Student: Our target is a DUF507 domain-containing protein from Candidatus Paceibacterota, a small protein built mostly of helices. Its sequence is: MNTNSDYQQVLDTFKEHLLASGVPEQETGFILGRILRKIVEEVAEHIKNTVGEDVINTQQAEIARLFQEKAGQTIDSYRMQVVEKLLAEYEAA
Student: The binder is an antibody Fv, a heavy-chain and a light-chain variable domain. The starting design is: VH: EVQLQESGTELVKPGASVKISCKASGYNSFLSEIHWVKQRPEQGLEWIGYIFPDFGDIKYNEKFKVKATLTADQSSSTAYMQLNSLTSEDSAVYFCKRVNILKKYKEYWGQGTTLTVSS VL: DIELTQSPSSLSASLGGKVTITCKASQDISNYLGWYQHKPGKGPRLLIHYASTLQPGIPSRFRGSGSGRDYSFSISNLEGGDIATYYCLQHYSSYTFGGGTKLEIK

Backbone model:
Amino acid sequence: MNTNSDYQQVLDTFKEHLLASGVPEQETGFILGRILRKIVEEVAEHIKNTVGEDVINTQQAEIARLFQEKAGQTIDSYRMQVVEKLLAEYEAA
Amino acid sequence: EVQLQESGTELVKPGASVKISCKASGYNSFLSEIHWVKQRPEQGLEWIGYIFPDFGDIKYNEKFKVKATLTADQSSSTAYMQLNSLTSEDSAVYFCKRVNILKKYKEYWGQGTTLTVSS
Amino acid sequence: DIELTQSPSSLSASLGGKVTITCKASQDISNYLGWYQHKPGKGPRLLIHYASTLQPGIPSRFRGSGSGRDYSFSISNLEGGDIATYYCLQHYSSYTFGGGTKLEIK
């Protein structure tokens, strides 16, 4: 499963959308960079809240498994949900 | 206690490649960004790039995009920077910096790796 | 590429005194600027992020200010342990260090 490829392709498609909408290329990089930071922070916080800070600090190898058990989905699937949510929020603004 | 251990001092010939390592101990590497910084005495600090292994995100300073390749092995909590086609301009001290998203972006720095490229 | 012009390149000051270092960006960087201390034989240390926010454990005698393109960093009540080179860093677009300021205390 090549979920990082899917993630990157969604971001590349969104960049092409911004360029086609007349956004200057330097601004597309800044917009994407800020959105990416929000994605990382939202996913990281949810992982912490789902598996607990103790697991984060002491059981690194178990994080993905415990997240899937408790959240009912993989980290990659959740990340894609966050990507889609934040891109939709940007477009609605 | 967090410690970042960089690979030791390197003496290499022009045209060769070198791979510098940055290993974390006592520190959870999950959700960490690893940045690399070049220091030359008369030119100060230059940012080379970062890798965020958990998200597959890699960014380079355009100046270093051909010179440097960033990789990571999360199972060993080790990040790597390969420098190619070495010249005397690559002689410098190279620092790694680790930043964890969940630790409020607290920064941990290595002691530096001295690279000397000599003919 | 965003350039940072850091001034002065070197300073000499007395114990207990105050120094001010400036950093001017080639464009508006919206406070995405940090200040670092660097001593020989050690990695750099972040003192201030987002132009004016002190990192945990950094004394309030270190201070950052500014906005837009123009940023300042000051150290009050100088101590011998403040002998170092100081750098600004922008992270608005990519990452760029200023040229650095060597501080000596006499």
């Amino acid at each position: 499963m090549n979920t990082n490829s899917d993630y990157q392709q969604v971001l590349d498609t969104f960049k092409e959308h911004l360029l086609a909408s007349g956004v200057p290329e330097q601004e597309t990089g800044f917009i994407l960079g800020r959105i990416l930071r929000k994605i990382v922070e939202e996913v990281a916080e949810h992982i912490k809240n789902t598996v607990g800070e103790d697991v984060i600090n002491t059981q690194q190898a178990e994080i993905a498994r415990l997240f899937q058990e408790k959240a009912g989905q993989t980290i990659d699937s959740y990340r894609m949900q966050v990507v889609e949510k934040l891109l939709a929020e940007y477009e609605a603004a | 206690e967090v410690q970042l251990q960089e690979s030791g001092t390197e003496l290499v010939k022009p045209g060769a490649s070198v791979k510098i390592s940055c290993k974390a101990s006592g520190y959870n590497s999950f959700l960490s960004e690893i940045h690399w910084v070049k220091q030359r005495p008369e030119q100060g600090l230059e940012w080379i790039g970062y890798i965020f292994p958990d998200f597959g995100d890699i960014k380079y300073n355009e100046k270093f995009k051909v010179k440097a390749t960033l990789t990571a092995d999360q199972s060993s909590s080790t990040a790597y920077m390969q420098l190619n086609s070495l010249t005397s301009e690559d002689s410098a001290v190279y620092f790694c910096k680790r930043v964890n998203i969940l630790k409020k972006y607290k920064e941990y720095w290595g002691q530096g790796t001295t690279l000397t490229v000599s003919s | 590429d965003i350039e940072l012009t850091q001034s002065p390149s070197s300073l000499s000051a007395s114990l207990g005194g105050k120094v001010t270092i400036t950093c001017k960006a080639s464009q508006d960087i919206s406070n995405y600027l940090g200040w670092y201390q660097h001593k020989p034989g050690k990695g750099p240390r972040l003192l201030i992020h987002y132009a004016s926010t002190l990192q945990p454990g950094i004394p309030s005698r270190f201070r950052g200010s500014g906005s837009g393109r123009d940023y300042s960093f000051s150290i009050s009540n100088l101590e011998g342990g403040d002998i170092a080179t100081y750098y600004c860093l922008q992270h608005y677009s990519s990452y760029t260090f200023g040229g650095g300021t060597k501080l000596e205390i006499k």
Student: How does it sit on the target?

Tutor: Mostly through its heavy-chain, with residues numbered sequentially along each chain. In CDR-H1, Phe30 packs on the target's Ile47, Ile56, Gln60 and Ile63, Leu31 packs on Ala44, and Glu33 forms a salt bridge with Arg37. In CDR-H2, Phe52 and Phe55 cover Val40, and Phe55 also reaches Val43 and Arg79. In CDR-H3, Ile101 packs on Val40 and Glu41. The light-chain adds Tyr32, hydrogen-bonded to Arg34, and Tyr92, packed on Phe30. Bear in mind that every structure and every binding outcome we discuss is a model's output; none has been measured.

Student: Start with heavy-chain Phe52Leu in CDR-H2, where Phe52 packs on the target's Val40. Does this substitution give the target a stronger partner than the current lead, the starting design?

Tutor: Yes, a stronger partner is predicted, so Leu52 is carried forward. Leu52 still packs on Val40, and light-chain Tyr92 now packs on Arg34. Perhaps the smaller side chain simply fits better, though the contacts explain little of the gain.

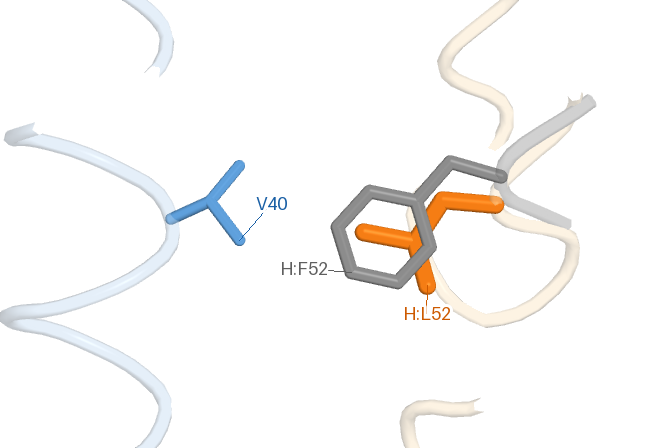
Heavy-chain Phe52Leu beside the target's Val40, with the old side chain in gray, the new one in orange and the target residue in blue. Only one of the repeated predictions is pictured each time, with dashes for its possible hydrogen bonds; the discussion ignores those that don't recur across predictions.

Student: Next, heavy-chain Phe55Leu. Phe55 packs on Val40, Val43 and Arg79, and its backbone hydrogen-bonds to Arg79. Is the mutant predicted to strengthen or weaken binding?

Tutor: Predicted to weaken it, so Phe55 stays. Leu55 keeps Val43 and the backbone hydrogen bond, but no longer packs on Val40 or Arg79. Heavy-chain Tyr50 gains a hydrogen bond to Arg37, while Ile101 loses its packing on Glu41. A likely reason is that leucine, smaller and without a ring, covers less of the surface.

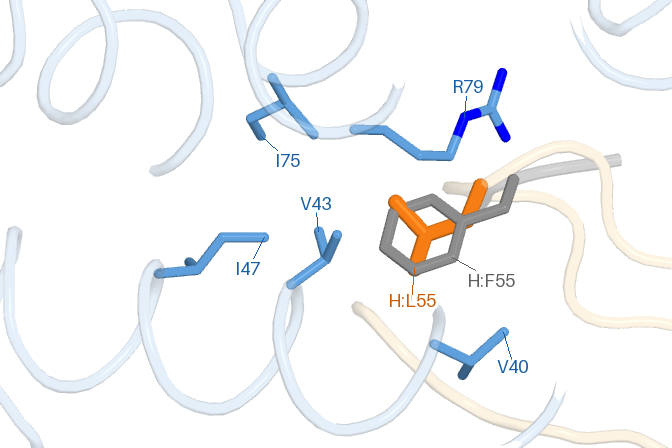
Heavy-chain Phe55Leu with the target's Val40, Val43, Ile47, Ile75 and Arg79.

Student: Suppose Tyr32Trp were introduced into light-chain CDR-L1, where Tyr32 packs on the target's Arg34. What would happen to binding?

Tutor: It would probably weaken, so Tyr32 is kept. Trp32 makes only slight contact with Arg34, and heavy-chain Ile101 again loses Glu41. The bulkier tryptophan may not fit the space that tyrosine fills.

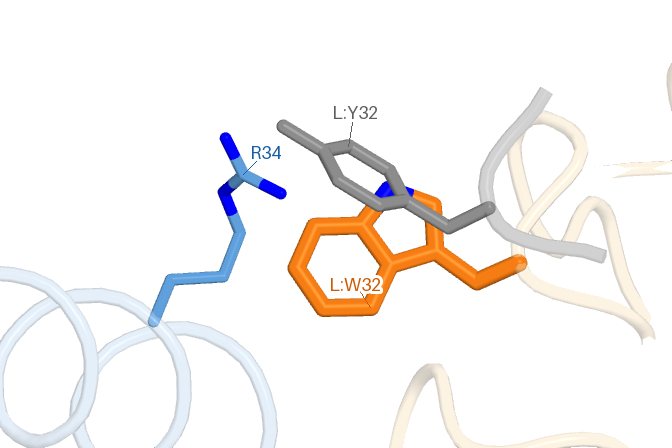
Light-chain Tyr32Trp beside the target's Arg34.

Student: Heavy-chain Ser29, in CDR-H1, hydrogen-bonds to the target's Gln60 through both its backbone and its side chain. Does Ser29Thr reduce how well the binder holds on?

Tutor: No, the predicted hold is about the same, and the current lead stands. Yet Thr29 has little more than a glancing touch on Gln60. Those hydrogen bonds therefore seem to contribute little here.

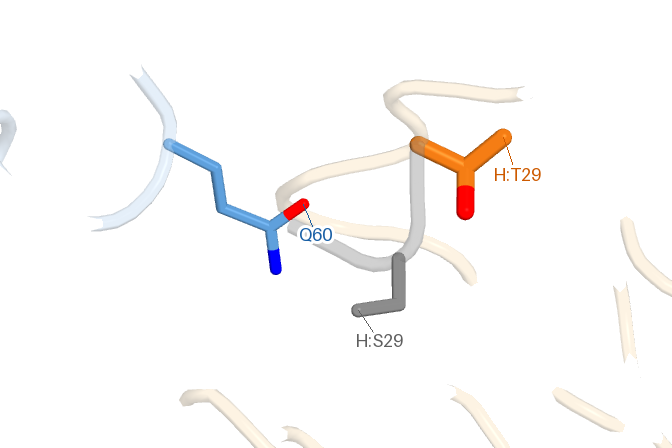
Heavy-chain Ser29Thr beside the target's Gln60.

Student: Now a double mutant: heavy-chain Glu33Phe with light-chain Ser93Ala. Glu33 has its salt bridge with Arg37, and Ser93, in CDR-L3, packs on the target's Phe30. Does the pair leave the binder better or worse than the current lead?

Tutor: Far worse, by prediction, so neither substitution is kept. The model finds no dependable pose, which leaves no new contacts to read. Phenylalanine has no charge to pair with Arg37, a plausible cause, but the two changes can't be separated.

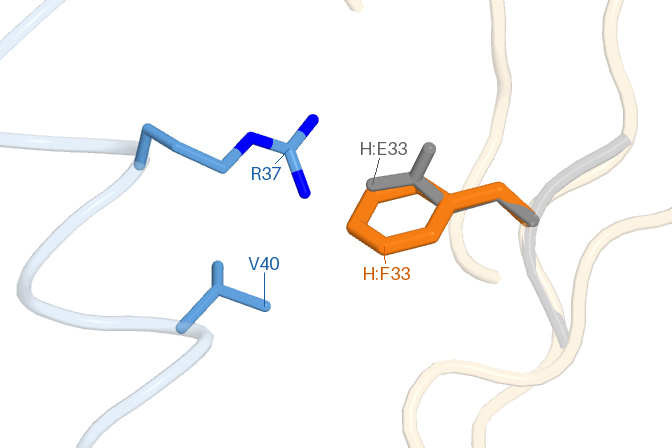
Heavy-chain Glu33Phe, laid onto the earlier design's pose, with the target's Arg37 and Val40.

Student: Could you check whether another pair, heavy-chain Glu33Ile with light-chain Tyr95Glu, makes a stronger partner? Glu33 still bridges to Arg37, and Tyr95 in CDR-L3 hydrogen-bonds to that same arginine.

Tutor: No, a much weaker one is predicted, and the lead is unchanged. Again the modelled pose can't be trusted, so the contacts don't show why. Isoleucine, like phenylalanine, can't replace the lost charge at position 33; the share due to Glu95 is unknown.

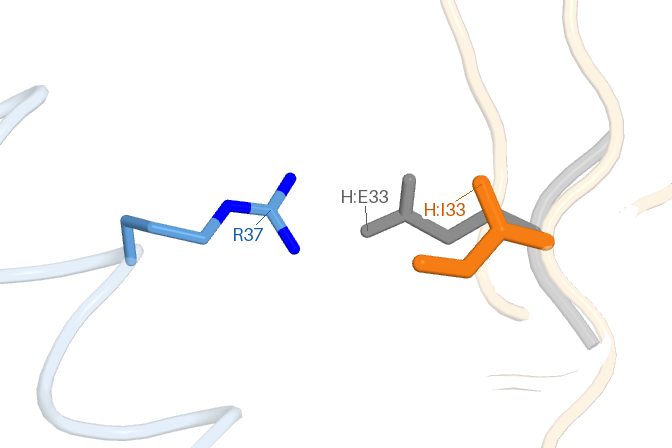
Heavy-chain Glu33Ile, laid onto the earlier design's pose, with the target's Arg37.

Student: What about heavy-chain Tyr50Thr together with Phe55Leu? Tyr50 only brushes Arg37, while Phe55 packs on Val40, Val43 and Arg79. Is binding predicted to strengthen or weaken?

Tutor: Predicted to weaken greatly, so both original residues stay. No reliable pose emerges. Phe55Leu alone gave a milder loss, so Tyr50Thr probably adds harm of its own, perhaps because threonine is much smaller than tyrosine.

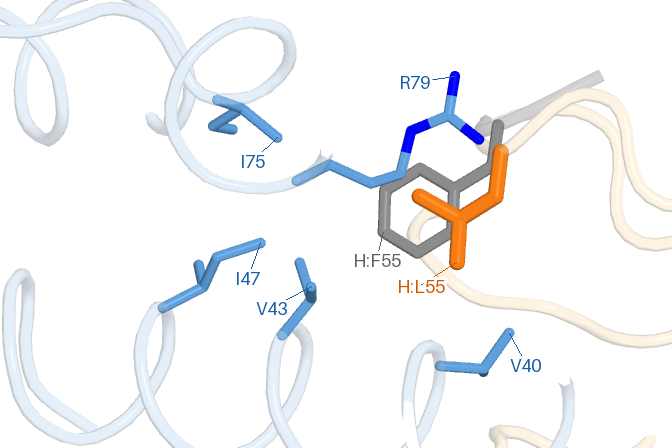
Heavy-chain Phe55Leu from the double mutant, laid onto the earlier design's pose, with the target's Val40, Val43, Ile47, Ile75 and Arg79.

Student: Suppose Lys104Arg were introduced into CDR-H3 of the heavy-chain. Lys104 has a salt bridge with the target's Glu41, and arginine has the same charge.

Tutor: Binding would probably weaken, so Lys104 remains. Arg104 keeps the salt bridge but also packs against Arg37, placing like charges together. Glu33 loses its salt bridge with Arg37, and Ile101 its packing on Glu41, although light-chain His91 gains hydrogen bonds to Arg37. The crowding of positive charge is the likeliest cost.

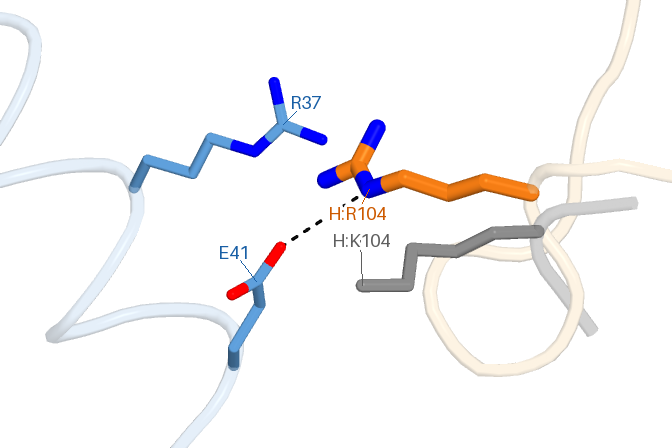
Heavy-chain Lys104Arg with the target's Arg37 and Glu41.

Student: Light-chain Tyr92 packs on Arg34 and hydrogen-bonds to it through its backbone. Does Tyr92Phe reduce the binder's hold?

Tutor: No, the hold is predicted to be about equal, and the lead stays as it was. Phe92 still packs on Arg34, though the backbone hydrogen bond is gone. The aromatic ring seems to matter more than the hydroxyl.

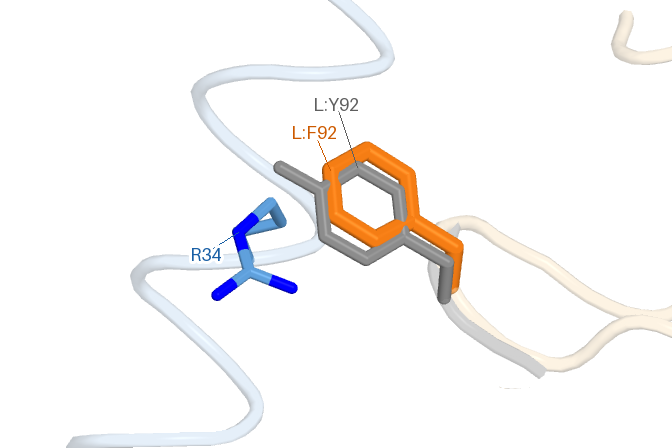
Light-chain Tyr92Phe beside the target's Arg34.

Student: Take heavy-chain Phe55Tyr with light-chain Tyr92Pro. Phe55 covers Val40, Val43 and Arg79, and Tyr92 lies on Arg34. Better or worse than the current lead?

Tutor: Far worse, according to the model, so neither is adopted. There is no trustworthy pose to examine. Proline removes the ring that Tyr92Phe preserved, which may hurt, but the part played by Tyr55 is unresolved.

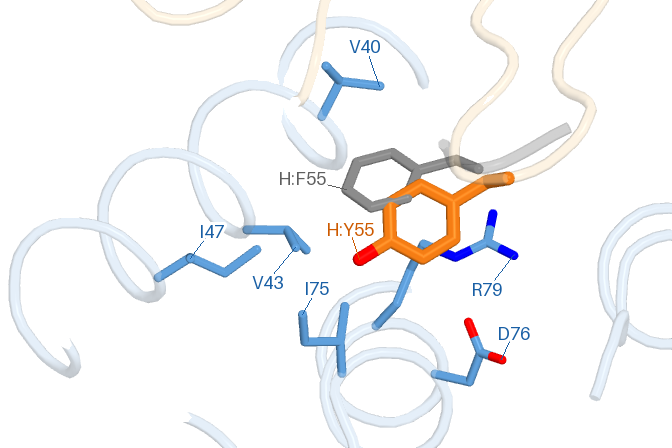
Heavy-chain Phe55Tyr, laid onto the earlier design's pose, with the target's Val40, Val43, Ile47, Ile75, Asp76 and Arg79.

Student: Does heavy-chain Ile101Phe give the target a stronger partner? In the current lead, Ile101 packs on Val40, Glu41 and Ala44 from CDR-H3.

Tutor: Yes, a far stronger one is predicted, so Phe101 joins Leu52 in the new lead. Phe101 packs on Arg37, Val40 and Glu41, and the whole pose shifts. Phe30 picks up Ile75 but gives up Ile47, Phe55 reaches Tyr7, and the backbone of Asp54 hydrogen-bonds to Asn4. Ser29 loses its hydrogen bonds to Gln60. The larger aromatic side chain probably fills this spot better.

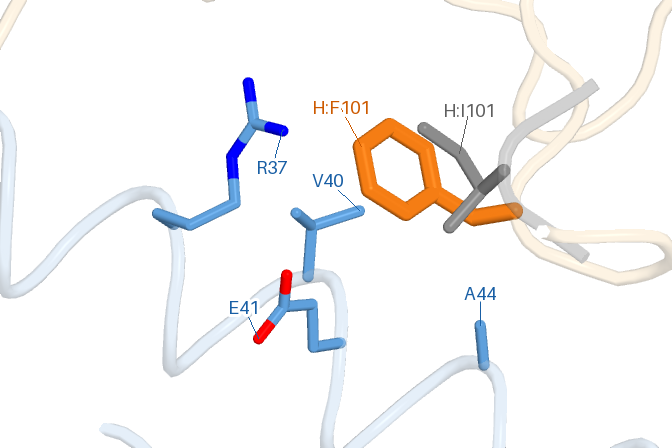
Heavy-chain Ile101Phe with the target's Arg37, Val40, Glu41 and Ala44.

Student: Now heavy-chain Phe30Ile with Leu31Phe, both in CDR-H1. Phe30 packs on Gln60, Ile63 and Ile75, and Leu31 on Ala44. Is that predicted to strengthen or weaken binding?

Tutor: Predicted to weaken it greatly, so Phe30 and Leu31 stay. Ile30 just grazes Ile63 and Ile75. Phe31 spreads over Val43, Ala44, Ile47 and Ile75, but elsewhere Phe101 loses Glu41 and Lys103 its hydrogen bond to Asn57. Isoleucine's smaller, ringless side chain may leave the Phe30 site poorly covered, though the pair can't be untangled.

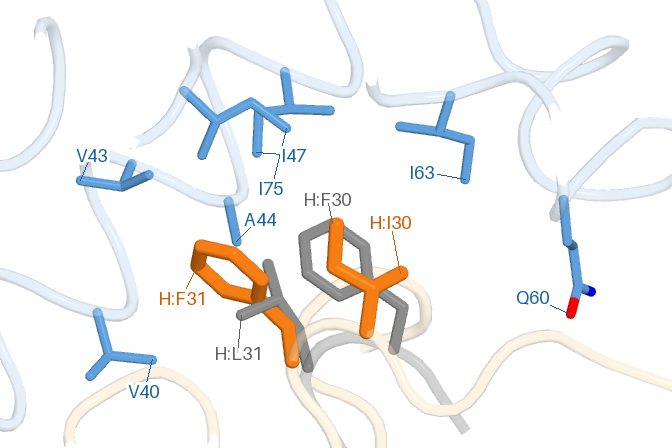
Heavy-chain Phe30Ile and Leu31Phe with the target's Val40, Val43, Ala44, Ile47, Gln60, Ile63 and Ile75.

Student: Suppose heavy-chain Lys103Asp were introduced. Lys103, in CDR-H3, hydrogen-bonds to the target's Asn57.

Tutor: Probably little change, so this substitution is not carried forward. Asp103 gives up Asn57 and packs on Ile56. Asn28 and Asn100 also pack on Ile56, while Leu102 leaves it. The gains and losses may roughly cancel.

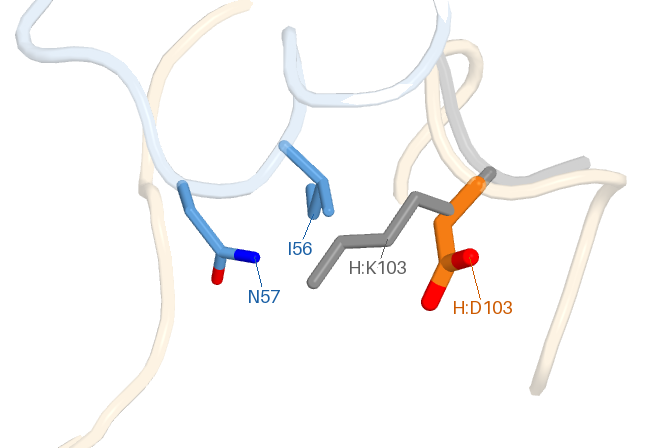
Heavy-chain Lys103Asp with the target's Ile56 and Asn57.

Student: Does heavy-chain Asp57Ile reduce the hold? Asp57, in CDR-H2, hydrogen-bonds to the target's Tyr7.

Tutor: Yes, the predicted hold is much reduced, and Asp57 is retained. Ile57 packs on Leu36 instead. Leu52 moves from Val40 to Leu36, and backbone hydrogen bonds from Asp54 to Asn4 and from Phe55 to Gln8 disappear. Isoleucine's side chain can't hydrogen-bond, which probably starts the trouble.

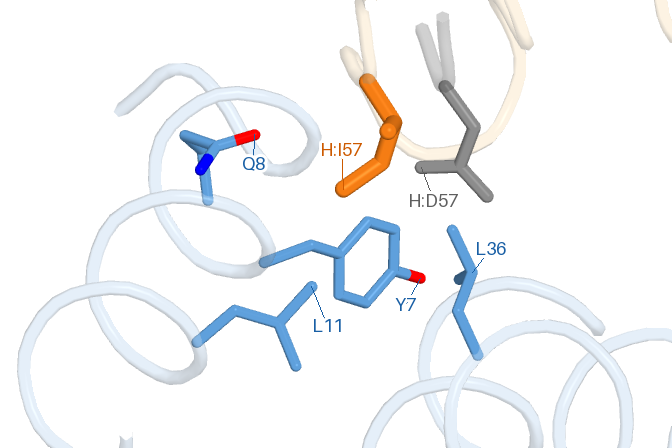
Heavy-chain Asp57Ile with the target's Tyr7, Gln8, Leu11 and Leu36.

Student: Tell me about heavy-chain Phe55Tyr with Phe101Ile. Phe55 packs on Tyr7, Val40, Val43 and Arg79, and Phe101 on Arg37, Val40 and Glu41. Does the pair leave the binder better or worse?

Tutor: Far worse, the model suggests, so both phenylalanines stay. It offers no pose worth interpreting. Phe101Ile undoes the substitution that came with a large predicted gain, which could account for much of the loss; what Tyr55 adds remains unclear.

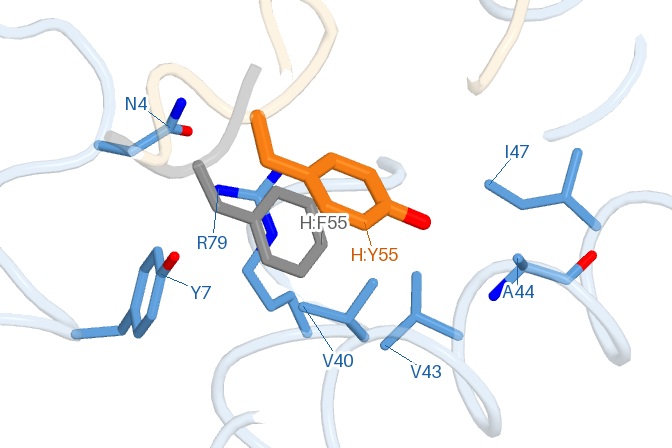
Heavy-chain Phe55Tyr with the target's Asn4, Tyr7, Val40, Val43, Ala44, Ile47 and Arg79.

Student: Could heavy-chain Lys103Asp together with light-chain Ser93Gly make a stronger partner than the current lead? Lys103 hydrogen-bonds to Asn57. Ser93 packs on Phe30 and Arg34, and its side chain hydrogen-bonds to the backbone of Phe30.

Tutor: Yes, a stronger partner is predicted, and both substitutions enter the lead beside Leu52 and Phe101. Asp103 packs on Ile56, and Gly93 merely skims Phe30, Arg34 and their neighbors. Leu102 swaps Ile56 for Val55. In the light-chain, Tyr92 lets go of Phe30, Ser94 packs there instead, and the backbone of Asp1 hydrogen-bonds to Gln26. Since Lys103Asp alone changed little, Gly93 seems to matter, at least alongside Asp103, perhaps because losing a side chain lets its neighbors settle closer.

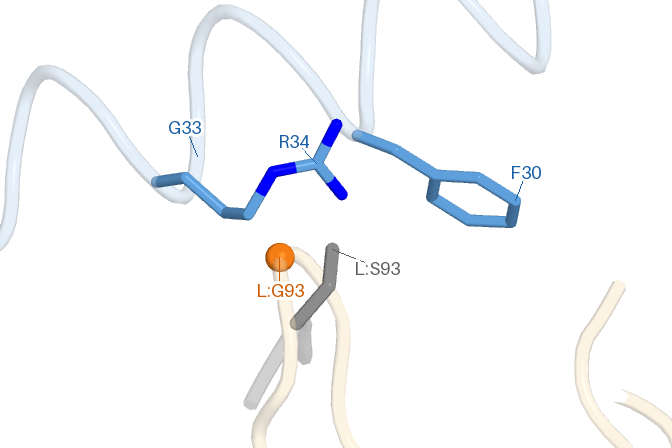
Light-chain Ser93Gly with the target's Phe30, Gly33 and Arg34.

Student: Is heavy-chain Leu52Ile predicted to strengthen or weaken binding? Leu52 packs on Val40.

Tutor: Predicted to weaken it, so Leu52 holds its place. Ile52 barely meets Val40 or Leu36. Tyr50 and Asp57 now pack on Leu36, but Gly56 loses its backbone hydrogen bond to Gln8, and light-chain Ile2 its packing on Phe30. The two side chains are equally large and greasy, so their different branching is the likely culprit.

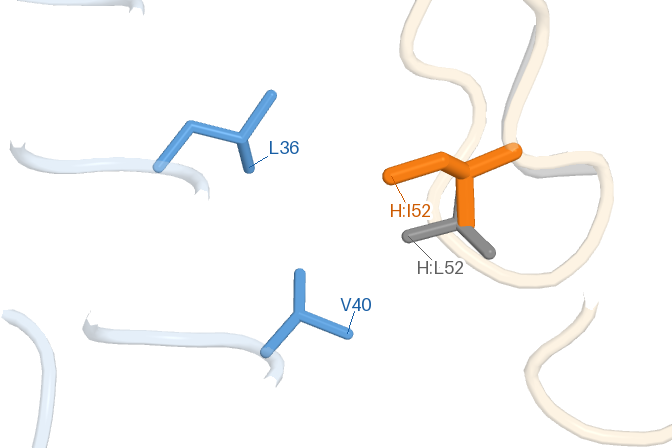
Heavy-chain Leu52Ile with the target's Leu36 and Val40.

Student: Suppose heavy-chain Leu31Arg and Tyr105Asp were introduced together. Leu31 packs on Ala44, while Tyr105 has no steady contact with the target.

Tutor: Binding would probably weaken a great deal, so neither is taken up. Arg31 hydrogen-bonds to Asn57 instead of packing on Ala44, and Asp105 lies near Glu41, a like charge. The pose shifts: Phe30 leaves Gln60 and Ile75 for Ala44, and Asp54 forms a salt bridge with Arg79. Swapping a greasy side chain for a charged one and setting two negative charges together could both hurt, but their shares are unknown.

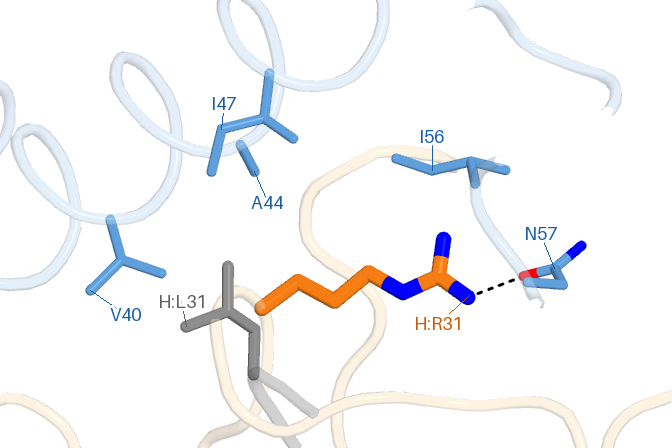
Heavy-chain Leu31Arg with the target's Val40, Ala44, Ile47, Ile56 and Asn57.

Student: Which design finishes as the best?

Tutor: The current lead, with heavy-chain Phe52Leu, Ile101Phe and Lys103Asp plus light-chain Ser93Gly. It is predicted to bind far better than the starting design. Its sequence is: VH: EVQLQESGTELVKPGASVKISCKASGYNSFLSEIHWVKQRPEQGLEWIGYILPDFGDIKYNEKFKVKATLTADQSSSTAYMQLNSLTSEDSAVYFCKRVNFLDKYKEYWGQGTTLTVSS VL: DIELTQSPSSLSASLGGKVTITCKASQDISNYLGWYQHKPGKGPRLLIHYASTLQPGIPSRFRGSGSGRDYSFSISNLEGGDIATYYCLQHYGSYTFGGGTKLEIK

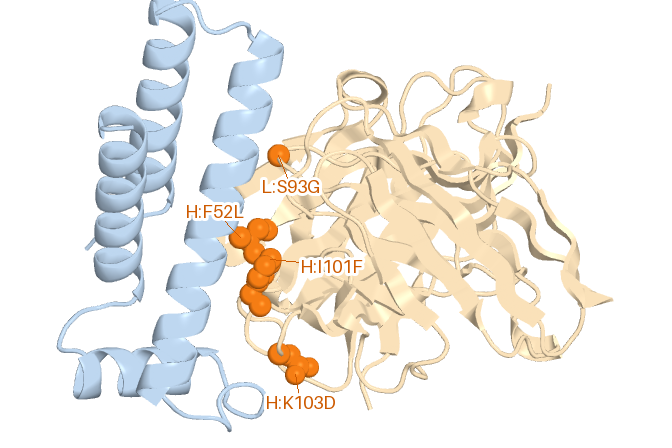
The whole final complex, with the target in pale blue, the binder in pale orange and the side chains that differ from the start as orange spheres.

Student: So what does this target want from a binder?

Tutor: The predictions favor a greasy heavy-chain center with a few well-placed polar partners. Around Val40, they favor leucine at 52, over both phenylalanine and isoleucine, and phenylalanine at 101 rather than isoleucine. Phe55 looks best left alone: leucine weakens binding, and tyrosine fared badly both times, though always in company. Phe30 and Leu31 also seem worth keeping, with the same doubt, since they were only changed in pairs.

For the polar partners, keep an acid at 33 to face Arg37; both uncharged replacements came with large losses, though each had a companion. Keep Asp57 near Tyr7, and lysine rather than arginine at 104, where extra positive charge crowds Arg37. Positions 29 and 103 look tolerant of the single changes tried.

On the light-chain, favor tyrosine over tryptophan at 32 and an aromatic ring at 92. Glycine at 93 looks helpful, though it was seen only with Asp103. Above all, avoid stripping away aromatic cover, burying a side chain that can't replace a lost polar contact, or placing like charges beside Arg37 or Glu41.